# Tuning a minibinder against the rhodanese domain of tRNA 2-selenouridine synthase

The starting design was a 64-residue minibinder, two helices joined by a long loop, set against the rhodanese domain of tRNA 2-selenouridine synthase from Hydrogenovibrio crunogenus. All structures here were computed, and each binding outcome is a prediction drawn from them, not a measurement.

Target sequence: VLKNIPLIDVRAPVEFAQGAFEMAHNLPLMNDEERQTVGICYKQKGHDEAVKLGHRLVNDKVRLPRVSGWQSFMEKYPEAMLYCFRGGMRSKIAQQWLADNGCEIVRLKGGYKAFRRYLIDHLE

Starting binder: HSEAALQALKAKLRELLRQMQEILAKHAGGDFGGTFGDTEAELETTREFIEATNEYIRDYILPQ

Here is the predicted structure of the unmutated complex.
């Protein structure tokens, strides 16, 4: 079930370094500086403004090499799934960007919640 | 890997799962910025949960 399925963890590198599941591989949607800028915006102006800012920072030109990196990972690991720990906004955006480029990938829906269900089933 | 160690890890995971549910509910909808608003204690709990989960899968699930 959750054995060795590789996860594309789209969190920023600083988040990944704070703790990551062993099958997760960090291919960020936003770098540390972009994530920090968006995080400040989230605290000051709320969710909707943070999302708008994120799309401005990771514009079409910036996202091309990131999408290409995800595609290359998928060529090596066709079973890979997209993942972000807390519920999937960043993984949902990554999925859309791949689909815009003709590439379909499955997300680990709910992020951590998939691991939670797995763990509950095994913690008898 | 003793039975006592396994039961201790399971108990630790059950408590961490409970704590993680509270943290994620508190920060619902805030995933775009990630953990930007988490307290130091919440970040530590999250790290402990991830490490305990890795230990459980690595040591007790995958070898089976």

The binder's first helix laid L13, L17, M20 and L24 along target F85, Y112, R116, L119 and L123. Its second helix covered an overlapping patch, with F49, I50 and T53 around target F21, and Y56 against target L119, H122 and L123. The loop reached a separate site, where binder F32 filled a largely hydrophobic pocket and binder D31 and D38 met the target loop around R86.

## T53M+Y56W

The double mutation T53M+Y56W ranked about level with the start, which remained the running best. On helix 2, methionine kept the threonine's contacts with target F21 and L119 and also reached F115. Tryptophan picked up target Y118 but gave up L123 and a hydrogen bond to the H122 backbone. These changes may have offset each other, or each may have mattered little.

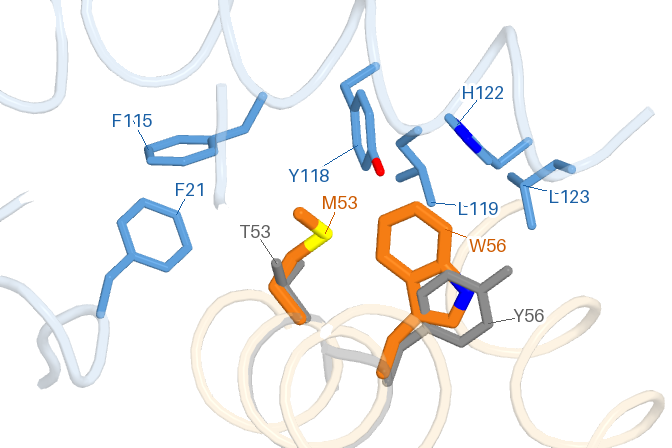
T53M and Y56W near target F21, F115, Y118, L119, H122 and L123, with old side chains gray, new ones orange and target residues blue. Throughout, dashed lines are the polar contacts of just the one model drawn; a bond that most other predictions lack is treated as absent in the text.

## L17I+Q21D

Predicted affinity rose with L17I+Q21D, making this variant the running best. Both positions lie on helix 1. Isoleucine packed against target R116 and L119 as leucine had, and added a backbone hydrogen bond to target Y112.

Binder Q21 had only grazed target Y112 and R116, whereas aspartate hydrogen-bonded to the tyrosine and formed a salt bridge with the arginine. A carboxylate suits that pair of donors and plausibly helped, although the two mutations were not separated.

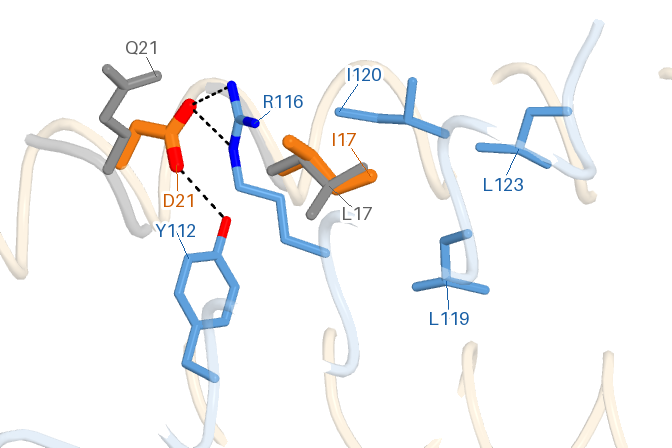
L17I and Q21D beside target Y112, R116, L119, I120 and L123.

## F32L+N54D

F32L+N54D brought a predicted loss and was not kept. In the loop, leucine still touched target V38, V51 and M89 but no longer reached M30, A50, G54 or I93. On helix 2, aspartate lost the asparagine's hydrogen bond to the target A20 backbone and put a negative charge near target E22. An underfilled pocket, charge repulsion or both could account for the result.

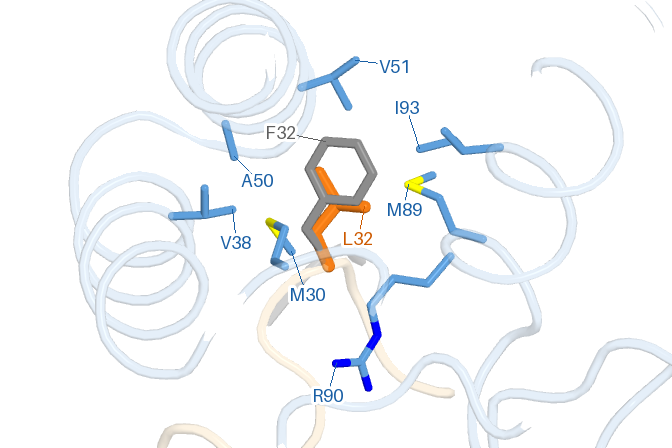
F32L among target M30, V38, A50, V51, M89, R90 and I93.

## G33V

On its own, G33V was predicted to boost binding, and it joined the running best. The loop glycine had offered a backbone hydrogen bond to target R35. Valine traded that for packing against target V38, G39 and Y42. The likely benefit was covering nonpolar surface that glycine, with no side chain, could not reach. A branched residue may also have steadied this glycine-rich loop.

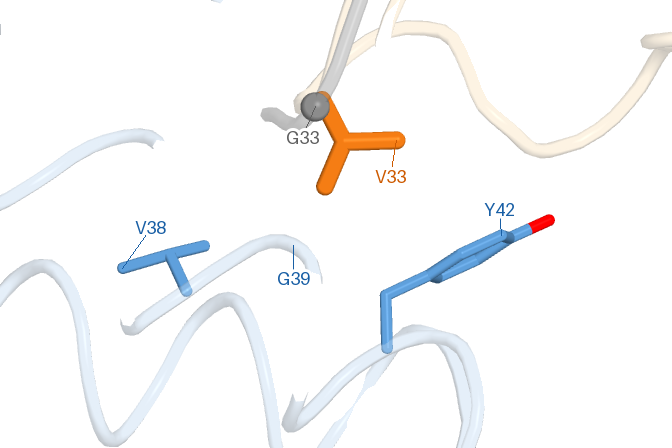
G33V next to target V38, G39 and Y42.

## V33E+Y56Q

With V33E+Y56Q the design ranked far lower, and both mutations were dropped. Binder V33 had rested on target V38, G39 and Y42, and binder Y56 on target L119 and H122. The variant could not be placed reliably on the target, so its contacts were unknown. Putting polar side chains at two packing sites was a plausible cause.

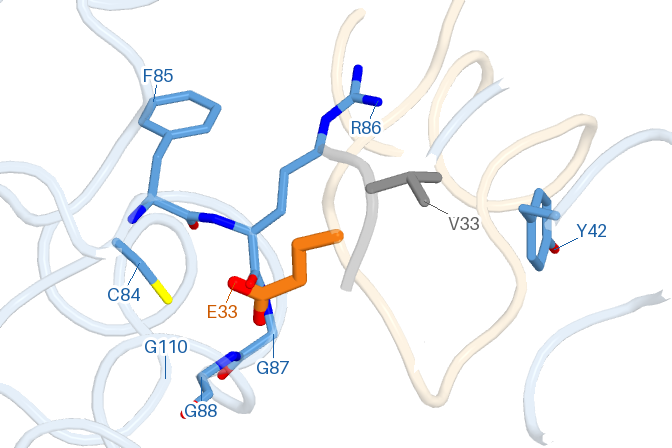
V33E, laid onto the earlier design's pose, with target Y42, F85, R86, G87 and G88.

## T35N+Y56F

The predicted effect of T35N+Y56F was positive, so the pair was carried forward alongside L17I, Q21D and G33V. In the loop, asparagine preserved the backbone hydrogen bond to target E15 and the bond to target R35, while swapping threonine's side-chain bond to E15 for one to target Q18.

On helix 2, phenylalanine packed against target L119, H122 and L123, the last of which tyrosine had no longer been touching. Neighboring binder I57 also met target Y118. An amide among polar partners and a plain ring among leucines both made chemical sense, but neither could be credited alone.

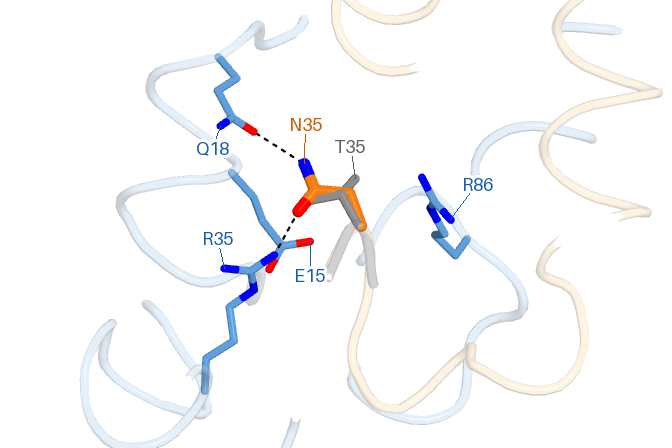
T35N with target E15, Q18, R35 and R86.

## F56N

Predicted affinity fell sharply with F56N, so phenylalanine stayed. Where the ring had covered target L119, H122 and L123, asparagine only brushed L119. Target Y118 also exchanged its contact with binder I57 for one with binder I61. As a single mutation, this pointed to position 56 as a major contributor, probably because this patch needs a large nonpolar partner.

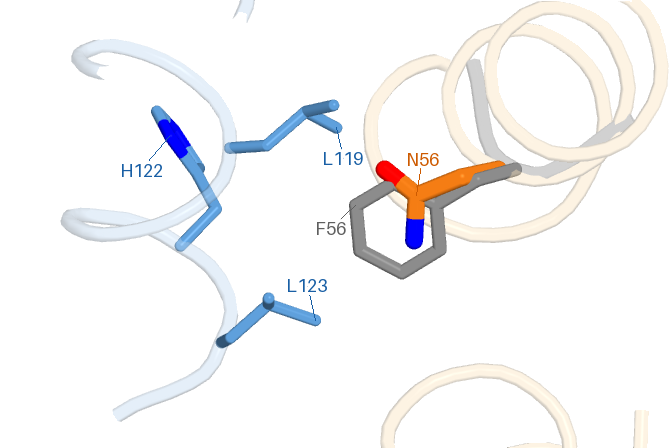
F56N facing target L119, H122 and L123.

## I17D+F56L

I17D+F56L produced a large predicted loss and was discarded. Aspartate formed a salt bridge with target R116 but gave up isoleucine's packing on L119 and its backbone bond to Y112. Leucine at binder position 56 held only target L123, and binder L13 lost both target L119 and L123. New salt bridges, including one from binder D21 to target K113, apparently could not repay the lost hydrophobic packing.

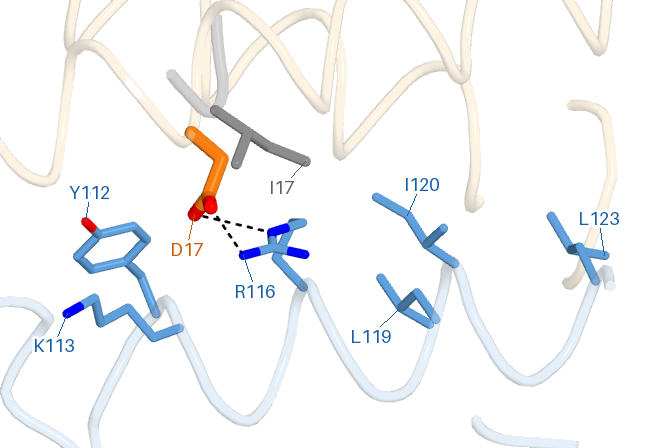
I17D amid target Y112, K113, R116, L119, I120 and L123.

## M20D+R58N

The M20D+R58N variant ranked far below the running best. On helix 1, methionine had lain against target F85 and Y112. Aspartate left F85, instead hydrogen-bonding to Y112 and pairing with R116, while binder L13 and I17 both lost target L119. On helix 2, R58N reduced a salt bridge with target E22 to a hydrogen bond. A charge in an aromatic patch was probably costly, though the missing ion pair may have contributed too.

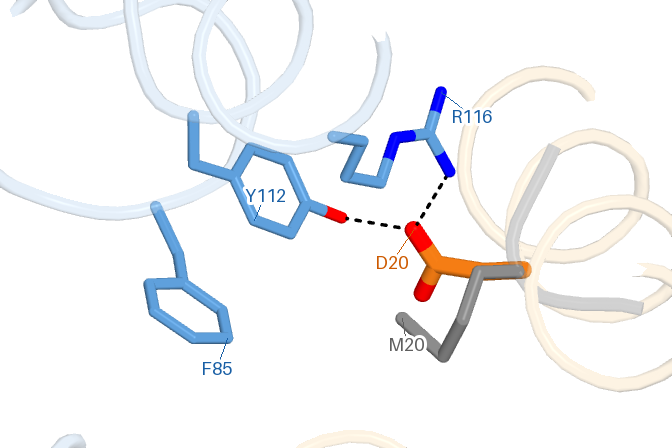
M20D near target F85, Y112 and R116.

## F36A+F49W

Together, F36A+F49W were predicted to diminish binding greatly, and neither was retained. Binder F36 had spread from the loop over target R35, Q36, G39, I40 and K43, a surface that alanine hardly reached. On helix 2, tryptophan kept the contacts with target F21, F85, Y112 and L119 and added F115. Losing the loop's ring was the more visible damage, but a cost from the bulkier tryptophan could not be excluded.

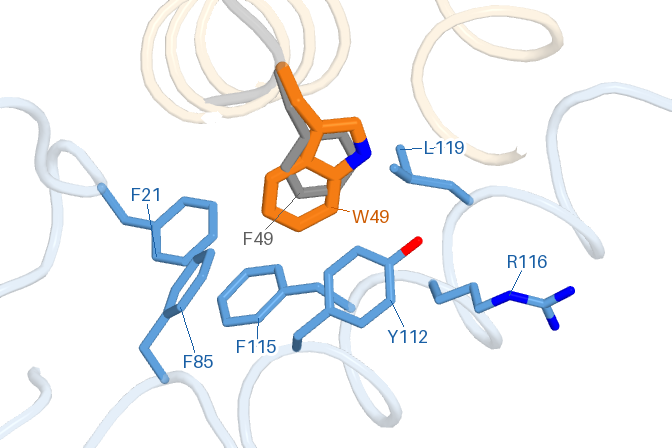
F49W surrounded by target F21, F85, Y112, F115, R116 and L119.

## N35S+F56W

N35S+F56W had a negative predicted effect, leaving the running best unchanged. Serine hydrogen-bonded to target E15 and R35 but lacked asparagine's link to Q18. Tryptophan touched the same target residues as phenylalanine, L119, H122 and L123, while binder I57 lost target Y118. This variant alone could not show which mutation was responsible.

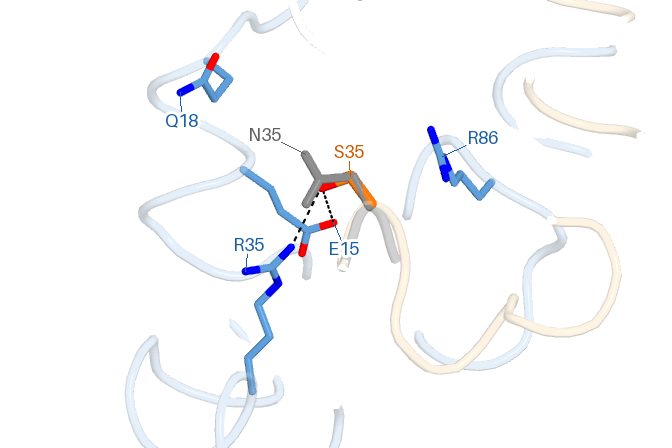
N35S beside target E15, Q18, R35 and R86.

## F32L+F49W

Predicted affinity fell steeply for F32L+F49W, which was set aside. Leucine again filled less of the pocket, losing target M30, G54, R90 and I93, and nearby binder G30 and N35 lost their backbone bonds to target Y42 and E15, respectively. Binder W49 again added target F115. That extra contact had now appeared in two poorly ranked variants, though each also removed a loop phenylalanine.

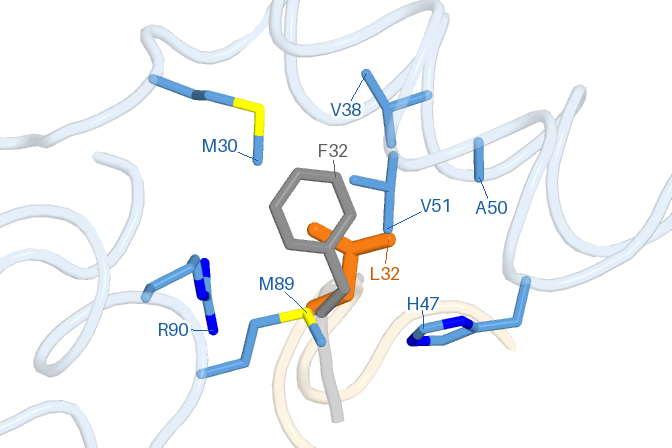
F32L with target M30, V38, H47, A50, V51, M89 and R90.

## F56W

Made alone, F56W ranked lower and was not adopted. Tryptophan still packed against target L119, H122 and L123, and the only contact lost was between binder I57 and target Y118. The contacts explained little beyond that, though the larger ring may have fitted less comfortably. The result meant that F56W could have caused the predicted loss in N35S+F56W without any help from serine.

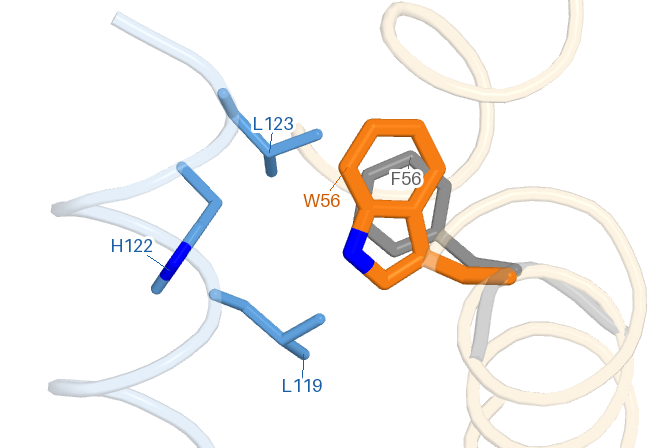
F56W against target L119, H122 and L123.

## G34R+T53H

The predicted effect of G34R+T53H was strongly negative, and the running best stood. Binder G34 had made a backbone hydrogen bond to target R86, whereas arginine merely leaned on that like-charged residue. Binder G29 and G30 also lost their bonds to target Y42, suggesting a disturbed loop. On helix 2, histidine added target F115 to the contacts with F21 and L119, but put a bulkier polar group in hydrophobic surroundings. Either change could have hurt.

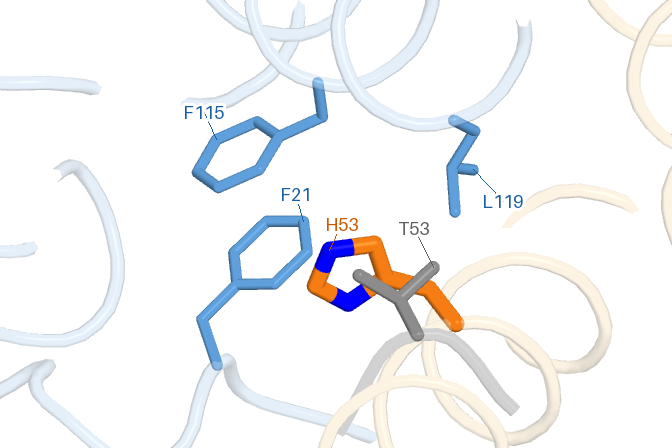
T53H among target F21, F115 and L119.

## I57M

I57M left predicted binding essentially unchanged, so isoleucine was kept. Near the end of helix 2, methionine extended beyond target Y118 to K3, M23 and F115. Target K3 also gained a backbone hydrogen bond from binder I61 while losing binder L62. Touching more residues at this edge of the interface did not translate into a higher rank.

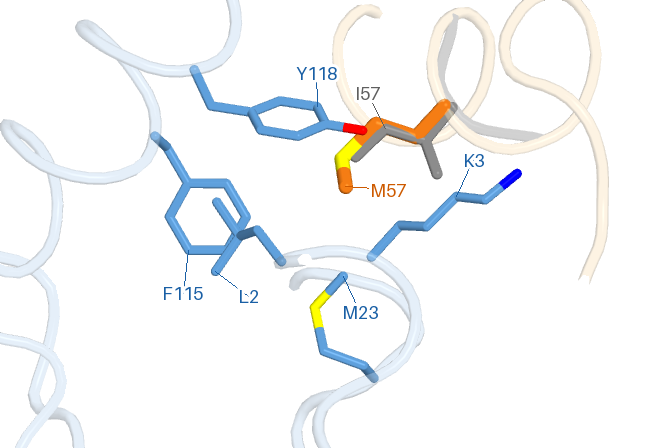
I57M near target L2, K3, M23, F115 and Y118.

## G34D+F36H

The loop mutations G34D+F36H were predicted to diminish binding and went no further. Aspartate lost glycine's backbone bond to target R86 and settled against target R90 and E15, close to the glutamate's like charge. Histidine retained target R35 and G39 but lost the phenylalanine's contacts with Q36, I40 and K43. Repulsion and reduced coverage were both reasonable explanations.

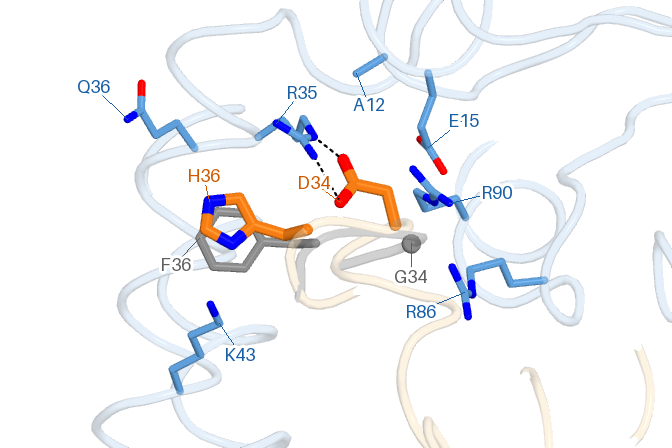
G34D and F36H with target E15, R35, Q36, K43, R86 and R90.

## M20N+N35W

A large predicted loss followed M20N+N35W, and the pair was rejected. Asparagine at binder position 20 left target F85, stayed on Y112 and hydrogen-bonded to R86. Tryptophan abandoned the polar site at target E15, Q18 and R35 for M30, V51, G54 and I93, the pocket that held binder F32 in the running best. The binder's whole pose shifted, so these new contacts probably reflected a rearranged interface more than an addition to the old one.

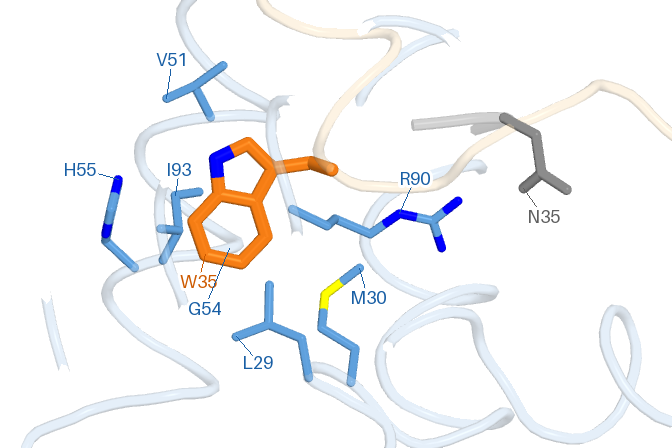
N35W, with the old binder laid onto the new pose, near target M30, V51, G54, R90 and I93.

## I17F+F32Y

I17F+F32Y ranked lower than the running best and was not carried forward. On helix 1, phenylalanine kept isoleucine's contacts and added target I120 and L123, although binder L13 lost target L119. In the loop, tyrosine stayed in the pocket but lost target G54 and R90. Its hydroxyl may have suited that mostly nonpolar site poorly, or the new ring on helix 1 may have crowded its neighbors.

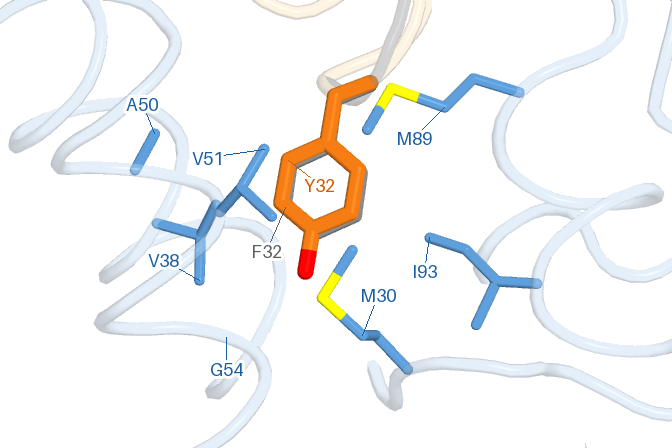
F32Y amid target M30, V38, A50, V51, G54, M89 and I93.

## N35D+F36D

With N35D+F36D, predicted affinity fell, and the running best held. Binder D35 formed a salt bridge with target R35, but lost the bond to target Q18 and sat near negatively charged target E15. Binder D36 made only glancing contact with the helix that phenylalanine had covered. The new ion pair seemed too little to offset the repulsion and lost packing.

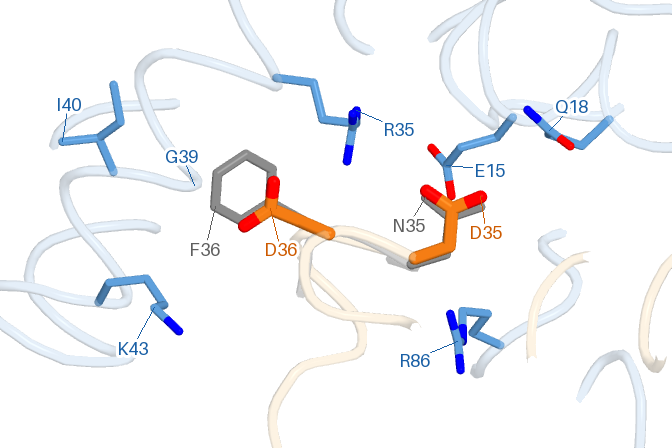
N35D and F36D beside target E15, Q18, R35, G39, I40, K43 and R86.

## The final design

The best design overall carried L17I+Q21D+G33V+T35N+Y56F. It ranked far higher than the start, and its interface was predicted with confidence.

Final binder: HSEAALQALKAKLRELIRQMDEILAKHAGGDFVGNFGDTEAELETTREFIEATNEFIRDYILPQ

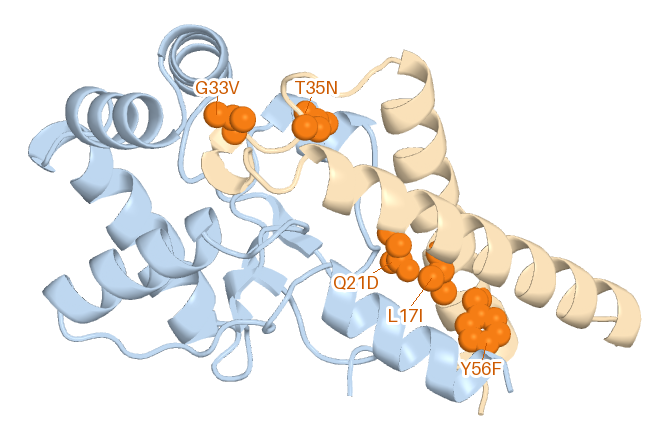
The whole final complex, with the target pale blue, the binder pale orange and side chains that differ from the start as orange spheres.

## What this target wants from a binder

In the binder's loop, the predictions favored nonpolar anchors interleaved with hydrogen bonds. Binder F32 filled the pocket around target M30, V51 and I93, binder V33 covered target V38 and Y42, and binder F36 lay across target G39 and I40. Between them, the best design had glycine at 34 and a neutral amide at 35. Every variant that replaced binder F32, G34 or F36 ranked lower, though always with a second mutation present.

On the helices, the predictions favored hydrophobic side chains at binder 17, 20 and 49 over target F21, F85, Y112 and L119, with aspartate at 21 meeting target Y112 and R116. The clearest preference was for phenylalanine at binder 56, where tryptophan ranked lower and asparagine far lower. Position 57 accepted isoleucine or methionine.

The models argued against shrinking the aromatic anchors, trading hydrophobic packing for salt bridges, and placing acids beside target E15 or E22. Extra bulk offered no dependable predicted gain, even when it reached more of the target.